Designing a minibinder against an ImmA/IrrE metallo-endopeptidase

A histidine, the first in the HExxH motif that typically holds zinc in such enzymes, marked the site on the target, an ImmA/IrrE family metallo-endopeptidase from Bifidobacteriaceae. All structures here were predicted, and every outcome was inferred from them without measurement.

The target sequence: MSNERRCSMSDVQQAIEAAVQLRLKTIGEDGPTTPPIDVMDIANRLGIKVEVTPKLKNNIDGFILKKKDEDIPTIYVNKNSSSVRQRFTIAHELGHYWKNHVIDKNSEYGYVDFRNEQSSKGTNYDERWANSFAAELLMPAKFLYIVWASNWSIDKIKKSLEVSDAALGNRLTNLGLLKI

The 63-residue starting binder: MKRPPMEVDVYGTVRPDPDLTVEERFEDIEEQVLEELGPDDSDGLIIHLYLDFSDDPFFFDFD

Predicted starting complex, target first:
């Protein structure tokens, strides 16, 4: 009865574990991940093409497109976004792909012939999962605990991770390192 | 013999815009997807489109 959100704390932990496993699968088995996290390299190692393109409308940060009869998706990212925002967008779209095509691959979804109908348009209101995935992928908790204990400034951490002030602040709060 | 309809899955992220309806935001992404797929694969194209409307602090930046 008190479970009012779709994305519970167990869902957040699933997203975090998925991001850790993705880094292990692509970058290394056991090593601490040294920032900045090369999210382009991670995508490439998964066989995912990333296109940074000027052709997107300004209100579109990016999208991942997967043709059902092909195994290789493509991420399109808005060239006009800052590099920091581009990196987070890539990590975020990887999270959506990973959840829906790797973790939930047995999920059945209905479709109809679209000759004159639309059947699968919707909003992904489970943003907490994808953001938790991207946050762990780009801002590993293990790295943050070490540098916080070593008294790194927030600016130094931000520049090392190549993330925004808002993203790092939110991450540190969620890990209990920064109190509000 | 005609190709079967093409099916695509799309997960997109759009910035909040209070002046656009949800449908208009979907239309923006649909236009971009159609441009990337190229001309004309027929009137049978099926798009499974899922949008994220990020007003989450993670997407705020100070460029």
């Amino acid at each position: 009865m008190s479970n009012e959100r779709r994305c519970s704390m167990s869902d957040v932990q699933q997203a975090i574990e998925a991001a850790v496993q993705l880094r292990l699968k692509t970058i290394g088995e056991d090593g601490p991940t040294t920032p900045p996290i090369d999210v382009m390299d991670i995508a490439n190692r998964l066989g995912i093409k990333v296109e940074v393109t000027p052709k997107l409308k300004n209100n579109i940060d990016g999208f991942i497109l997967k043709k059902k009869d092909e195994d290789i998706p493509t991420i399109y990212v808005n060239k006009n976004s800052s590099s920091v925002r581009q990196r987070f967008t890539i990590a975020h779209e990887l999270g959506h792909y990973w959840k829906n095509h790797v973790i939930d691959k047995n999920s059945e979804y209905g479709y109809v012939d679209f000759r004159n109908e639309q059947s699968s348009k919707g909003t992904n209101y489970d943003e907490r999962w994808a953001n938790s995935f991207a946050a762990e992928l780009l801002m590993p908790a293990k790295f943050l605990y070490i540098v916080w204990a070593s008294n790194w400034s927030i600016d130094k951490i931000k520049k090392s991770l190549e993330v925004s002030d808002a993203a790092l602040g939110n991450r540190l709060t969620n890990l209990g390192l920064l109190k509000i | 013999m005609k190709r079967p309809p093409m099916e695509v899955d799309v997960y997109g992220t759009v910035r909040p815009d209070p002046d656009l309806t949800v449908e208009e935001r979907f239309e923006d992404i649909e236009e971009q997807v159609l441009e990337e797929l190229g001309p004309d694969d027929s009137d049978g194209l099926i798009i499974h489109l899922y949008l994220d409307f990020s007003d989450d602090p993670f997407f705020f930046d100070f460029d």

Each round mutated the binder that was then the running best.

1. V8E, in the binder's first strand, was predicted to be harmful. Neither version could be placed reliably on the target, so no contact explained the result. The starting design remained the running best.

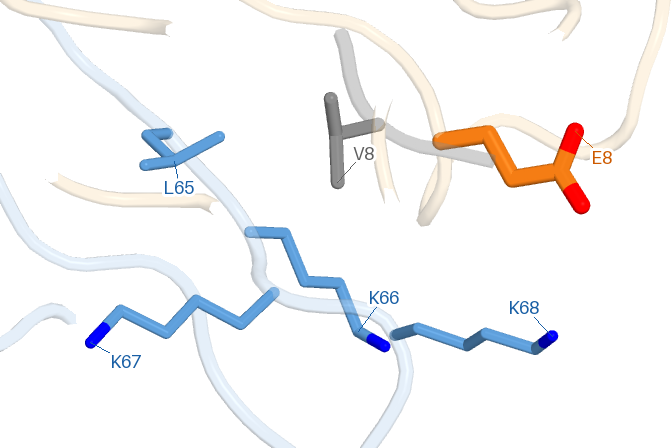
V8E near target L65, K66, K67 and K68, with the old side chain gray, the new one orange and target residues blue. Dashes in these pictures mark polar contacts in a single prediction; the text goes by what most predictions agree on, which may be fewer bonds.

2. T13L, further along that strand, was predicted to be very helpful and was kept. The binder now docked in a defined way, with L13 hydrogen-bonding backbone to backbone with target D61 and G62 and resting against target D61, T89 and H92. The larger, nonpolar side chain probably covered this surface better than threonine, anchoring the strand pairing.

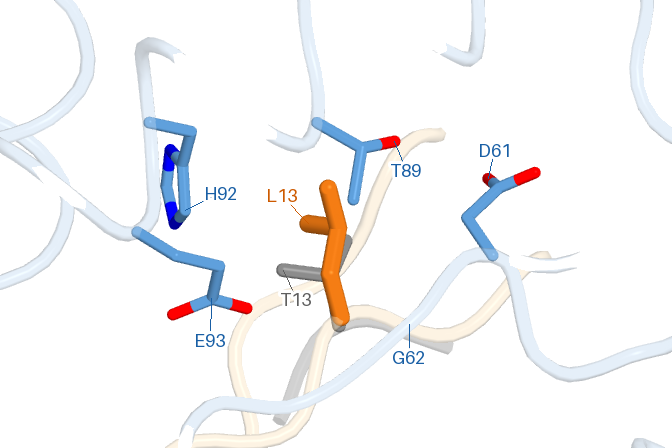
T13L with target D61, G62, T89 and H92.

3. Together, V8Q, R25Q, E36D and D52H were predicted to be very harmful and were discarded. The complex lost its defined arrangement. Previously, binder V8 had lain against target K67 and binder E36 against target Y76, while binder R25 had no stable partner. D52, in the binder's second strand, had hydrogen-bonded to target H92 and H96. Losing that carboxylate was a plausible cause, though not an isolated one.

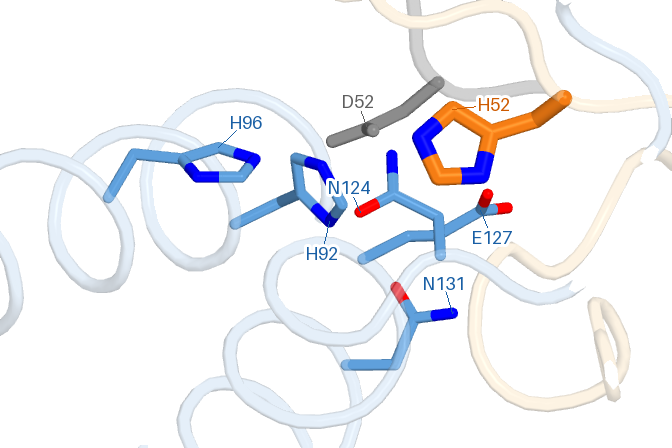
D52H laid onto the earlier design's pose, with target H92, H96 and E127.

4. The pair D9V and F59P was predicted to be helpful and entered the running best. Binder position 9 gave up a salt bridge to target K68 but kept its backbone bond to K66 and met Y109. The loop proline shed the phenylalanine's contacts with target F88, N131 and A135. New hydrogen bonds from the binder's second-strand backbone to target S119 and S120 may have outweighed these losses.

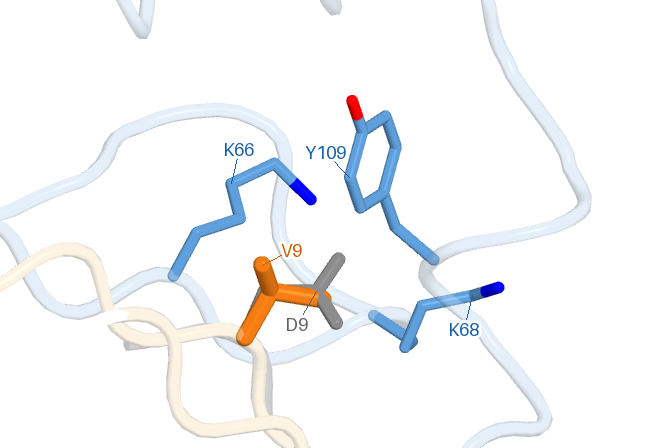
D9V with target K66, K68 and Y109.

5. D28W in the helix and L45T in a loop were predicted to be very harmful, and neither was kept. Tryptophan still touched target K57 and N59, but without the aspartate's salt bridge and hydrogen bond, while threonine only grazed target S119. Binder E23 also lost its bridge to target K121, suggesting that packing was a poor substitute for charge pairing here.

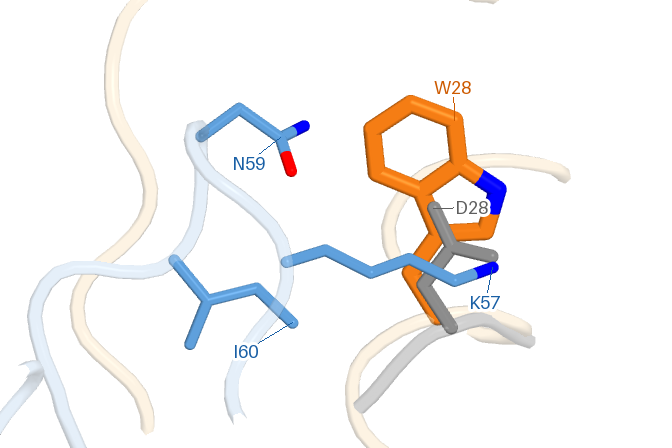
D28W with target K57, N59 and I60.

6. G12A, D28E, S54Y and F60Y were predicted to be helpful as a set, and all were carried forward. Binder E28 preserved the bonds to target K57 and N59, and binder A12 remained marginal to the interface. Both loop tyrosines reached target F88, with Y54 giving up a hydrogen bond to target R85 and Y60 adding target A167 and S164. Aromatic packing may have contributed, although no mutation was tested alone.

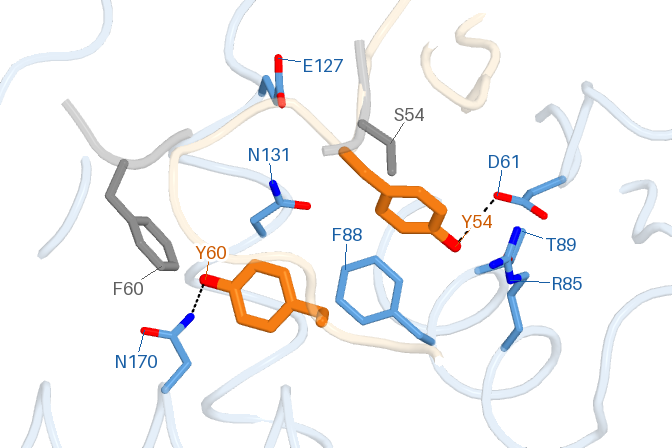
F60Y and S54Y near target R85 and F88, with the old binder laid onto the new pose.

7. The combination V8W, V9Y, V10W and Q32Y was predicted to be very harmful and was dropped. No reliable docking remained. The three valines had lain along target F63, L65, K66 and K67, and the helix glutamine against target L56. Valine favors strands, and three consecutive aromatic rings may have crowded the pairing.

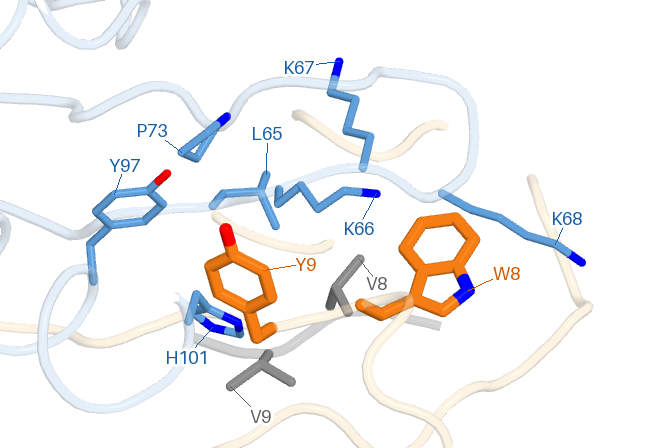
V9Y and V8W with target L65, K66, K67 and K68.

8. Two helix mutations, E23D and F26W, were predicted to be very harmful and were rejected. The shorter acid no longer reached target K121, and the larger ring left target K121, G122 and T123 for F114. Binder E30 lost its bridge to that lysine too, so the helix apparently gave up its hold on this target loop.

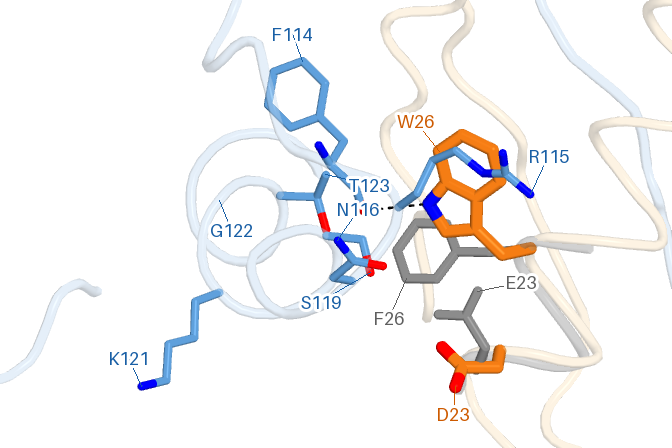
F26W and E23D with target F114, K121, G122 and T123.

9. E30Y, L37S and D61W were predicted to be very harmful, leaving the running best unchanged. The binder shifted, and both salt bridges to target K121 disappeared. Binder S37 lost the leucine's packing against target L65. New contacts, including the tyrosine's with target F114 and the tryptophan's with target R85 and F88, apparently could not compensate.

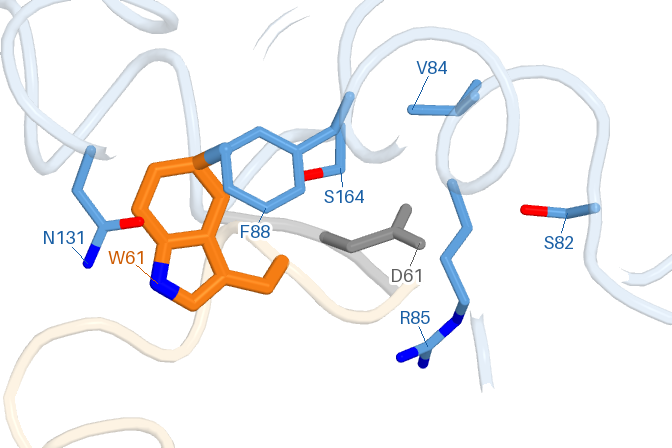
Binder D61W with target S82, V84, R85 and F88.

10. On its own, E36M in the helix was predicted to be harmful and was set aside. Methionine removed a repulsion with target E51 and added packing against target K55 and F63. Elsewhere, however, binder E7, E23 and F26 lost contacts with target F114, K121 and G122, respectively, which may have cost more than the local gain.

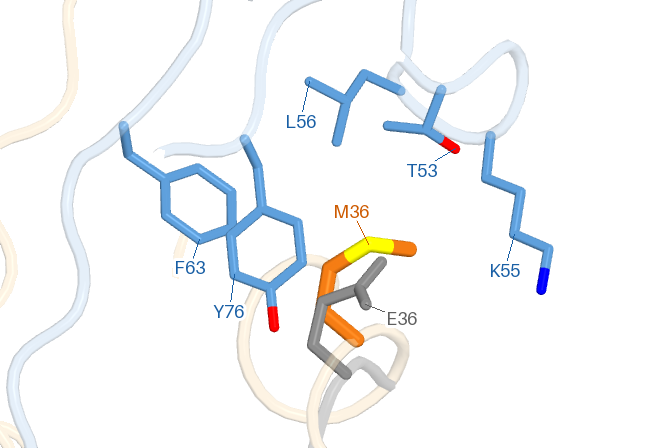
E36M with target K55, F63 and Y76.

11. Y11L with D56G was predicted to be harmless, but brought no clear gain and was not adopted. Leucine kept the backbone bond to target I64 and the packing against I64 and H96, suggesting that this strand position did not require a ring. The binder's loop aspartate had only brushed the target and had little to lose.

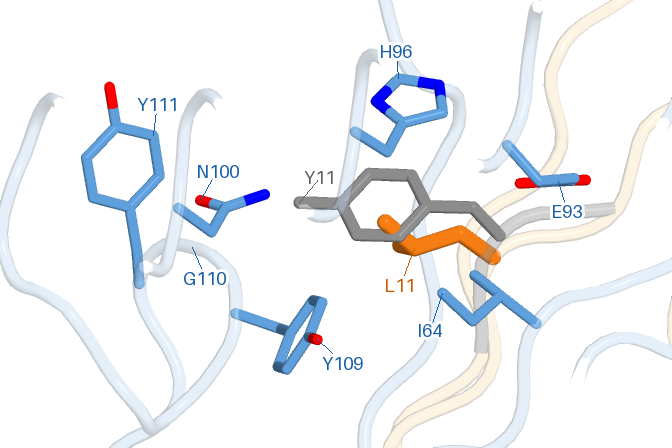
Y11L with target I64, H96 and Y109.

12. The single helix mutation Q32D was predicted to be harmful and was not retained. Aspartate stayed against target L56 and gained a salt bridge and hydrogen bond to target K57. Yet the binder moved, losing contacts with target S81, F114 and K121. The new attraction may have drawn it away from a better overall fit.

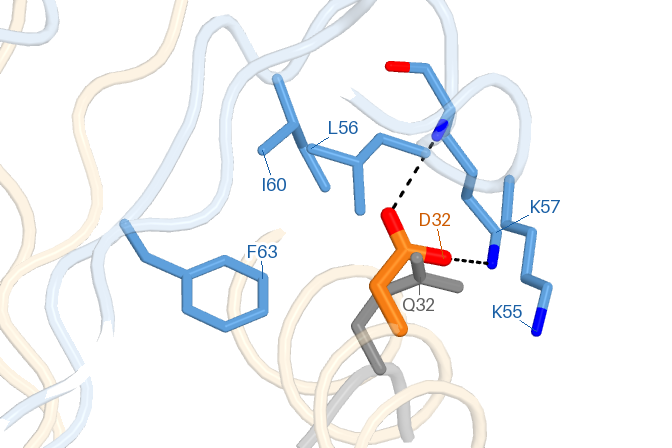
Q32D with target K55, L56 and K57.

13. Y11F, L20F, E31S and E36Y were jointly predicted to be harmful and were abandoned. Binder F11 kept target I64 and H96 but lost Y125, binder F20 had no lasting partner, and binder S31 forfeited a bridge to target K57. The new tyrosine gained target T53 and F63. As with E36M, distant contacts to target F114 and G122 vanished, but no single cause could be assigned.

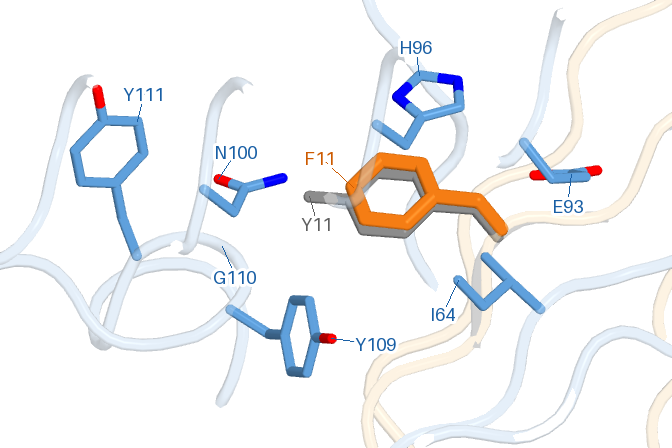
Y11F with target I64, H96 and N100.

14. V22T, F26P, L49F and Y50W were predicted to be very harmful and went no further. In the shifted complex, binder P26 lost the packing against target K121 through T123, and binder F49 lost backbone bonds to target S120 and G122. The threonine remained peripheral, and the tryptophan still touched target G122. Proline probably distorted the helix, while the second strand's pairing also suffered.

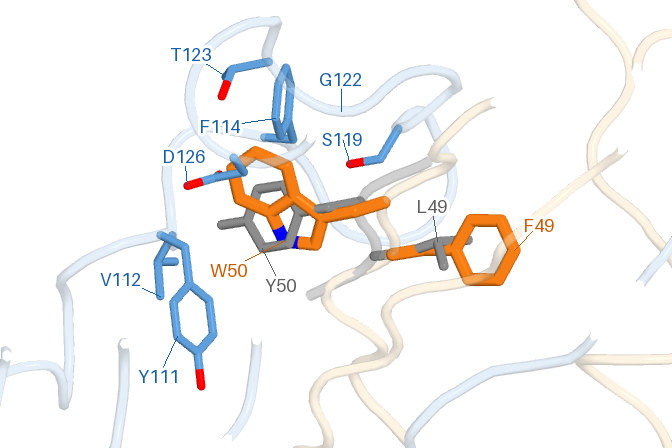
Y50W and L49F with target Y111, S119 and G122.

15. R15Q, I29F and D52T were predicted to be very harmful and were discarded. The binder could no longer be positioned with confidence. Its R15 had bridged to target D61, its I29 had rested on target I60, and its D52 had bonded to target H92 and H96. Docking had now failed with both replacements of D52, although each came with other mutations.

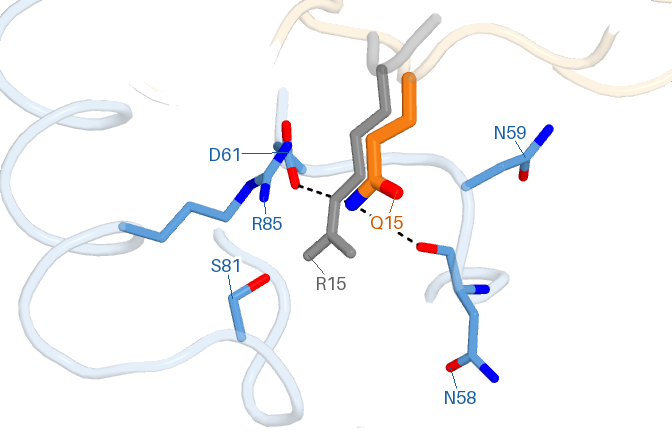
R15Q with target N59, D61, S81 and R85.

16. R15E, I47M and D61G were predicted to be helpful and were kept. The charge reversal at binder loop position 15 traded a bridge to target D61 for one to target R85, leaving a like charge nearby either way. Binder M47 retained its backbone bonds, and binder G61 hardly met the target. Binder H48 and Y50 gained hydrogen bonds to target D113, so a better-seated second strand may have contributed.

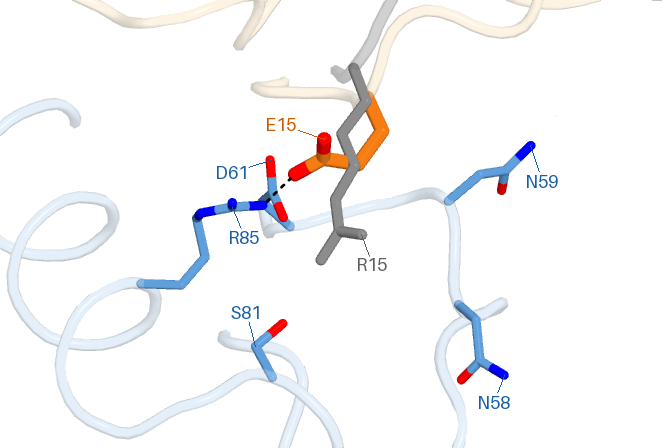
R15E with target N59, D61, S81 and R85.

The design from round 16 was the best overall, and was predicted to be far better than the start: MKRPPMEVVVYALVEPDPDLTVEERFEEIEEQVLEELGPDDSDGLIMHLYLDFYDDPFPYGFD

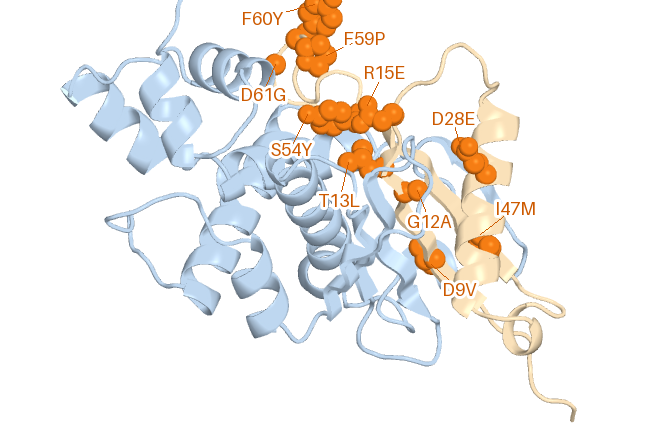
The whole final complex, with the target pale blue, the binder pale orange and side chains that differ from the start as orange spheres.

The predictions favored a binder that paired one strand with target D61 through K68 and another with target S119 through G122. On the binder, leucine at 13 was the only individually demonstrated gain. Compact valines suited positions 8 to 10, and position 11 accepted tyrosine or leucine. Evidence from grouped mutations supported aspartate at 52 facing the target histidines, glutamates at 23 and 30 with phenylalanine at 26 around target K121, and an acid at 28 beside target K57. Tyrosine at 54 and glutamate at 15 accompanied gains near target F88 and R85.

The predictions disfavored crowding the first strand with aromatics, putting proline in the helix, and removing the acids that faced target K121 or the histidines. They also favored keeping binder Q32 and E36, where replacements that added local contacts came with losses elsewhere in the interface.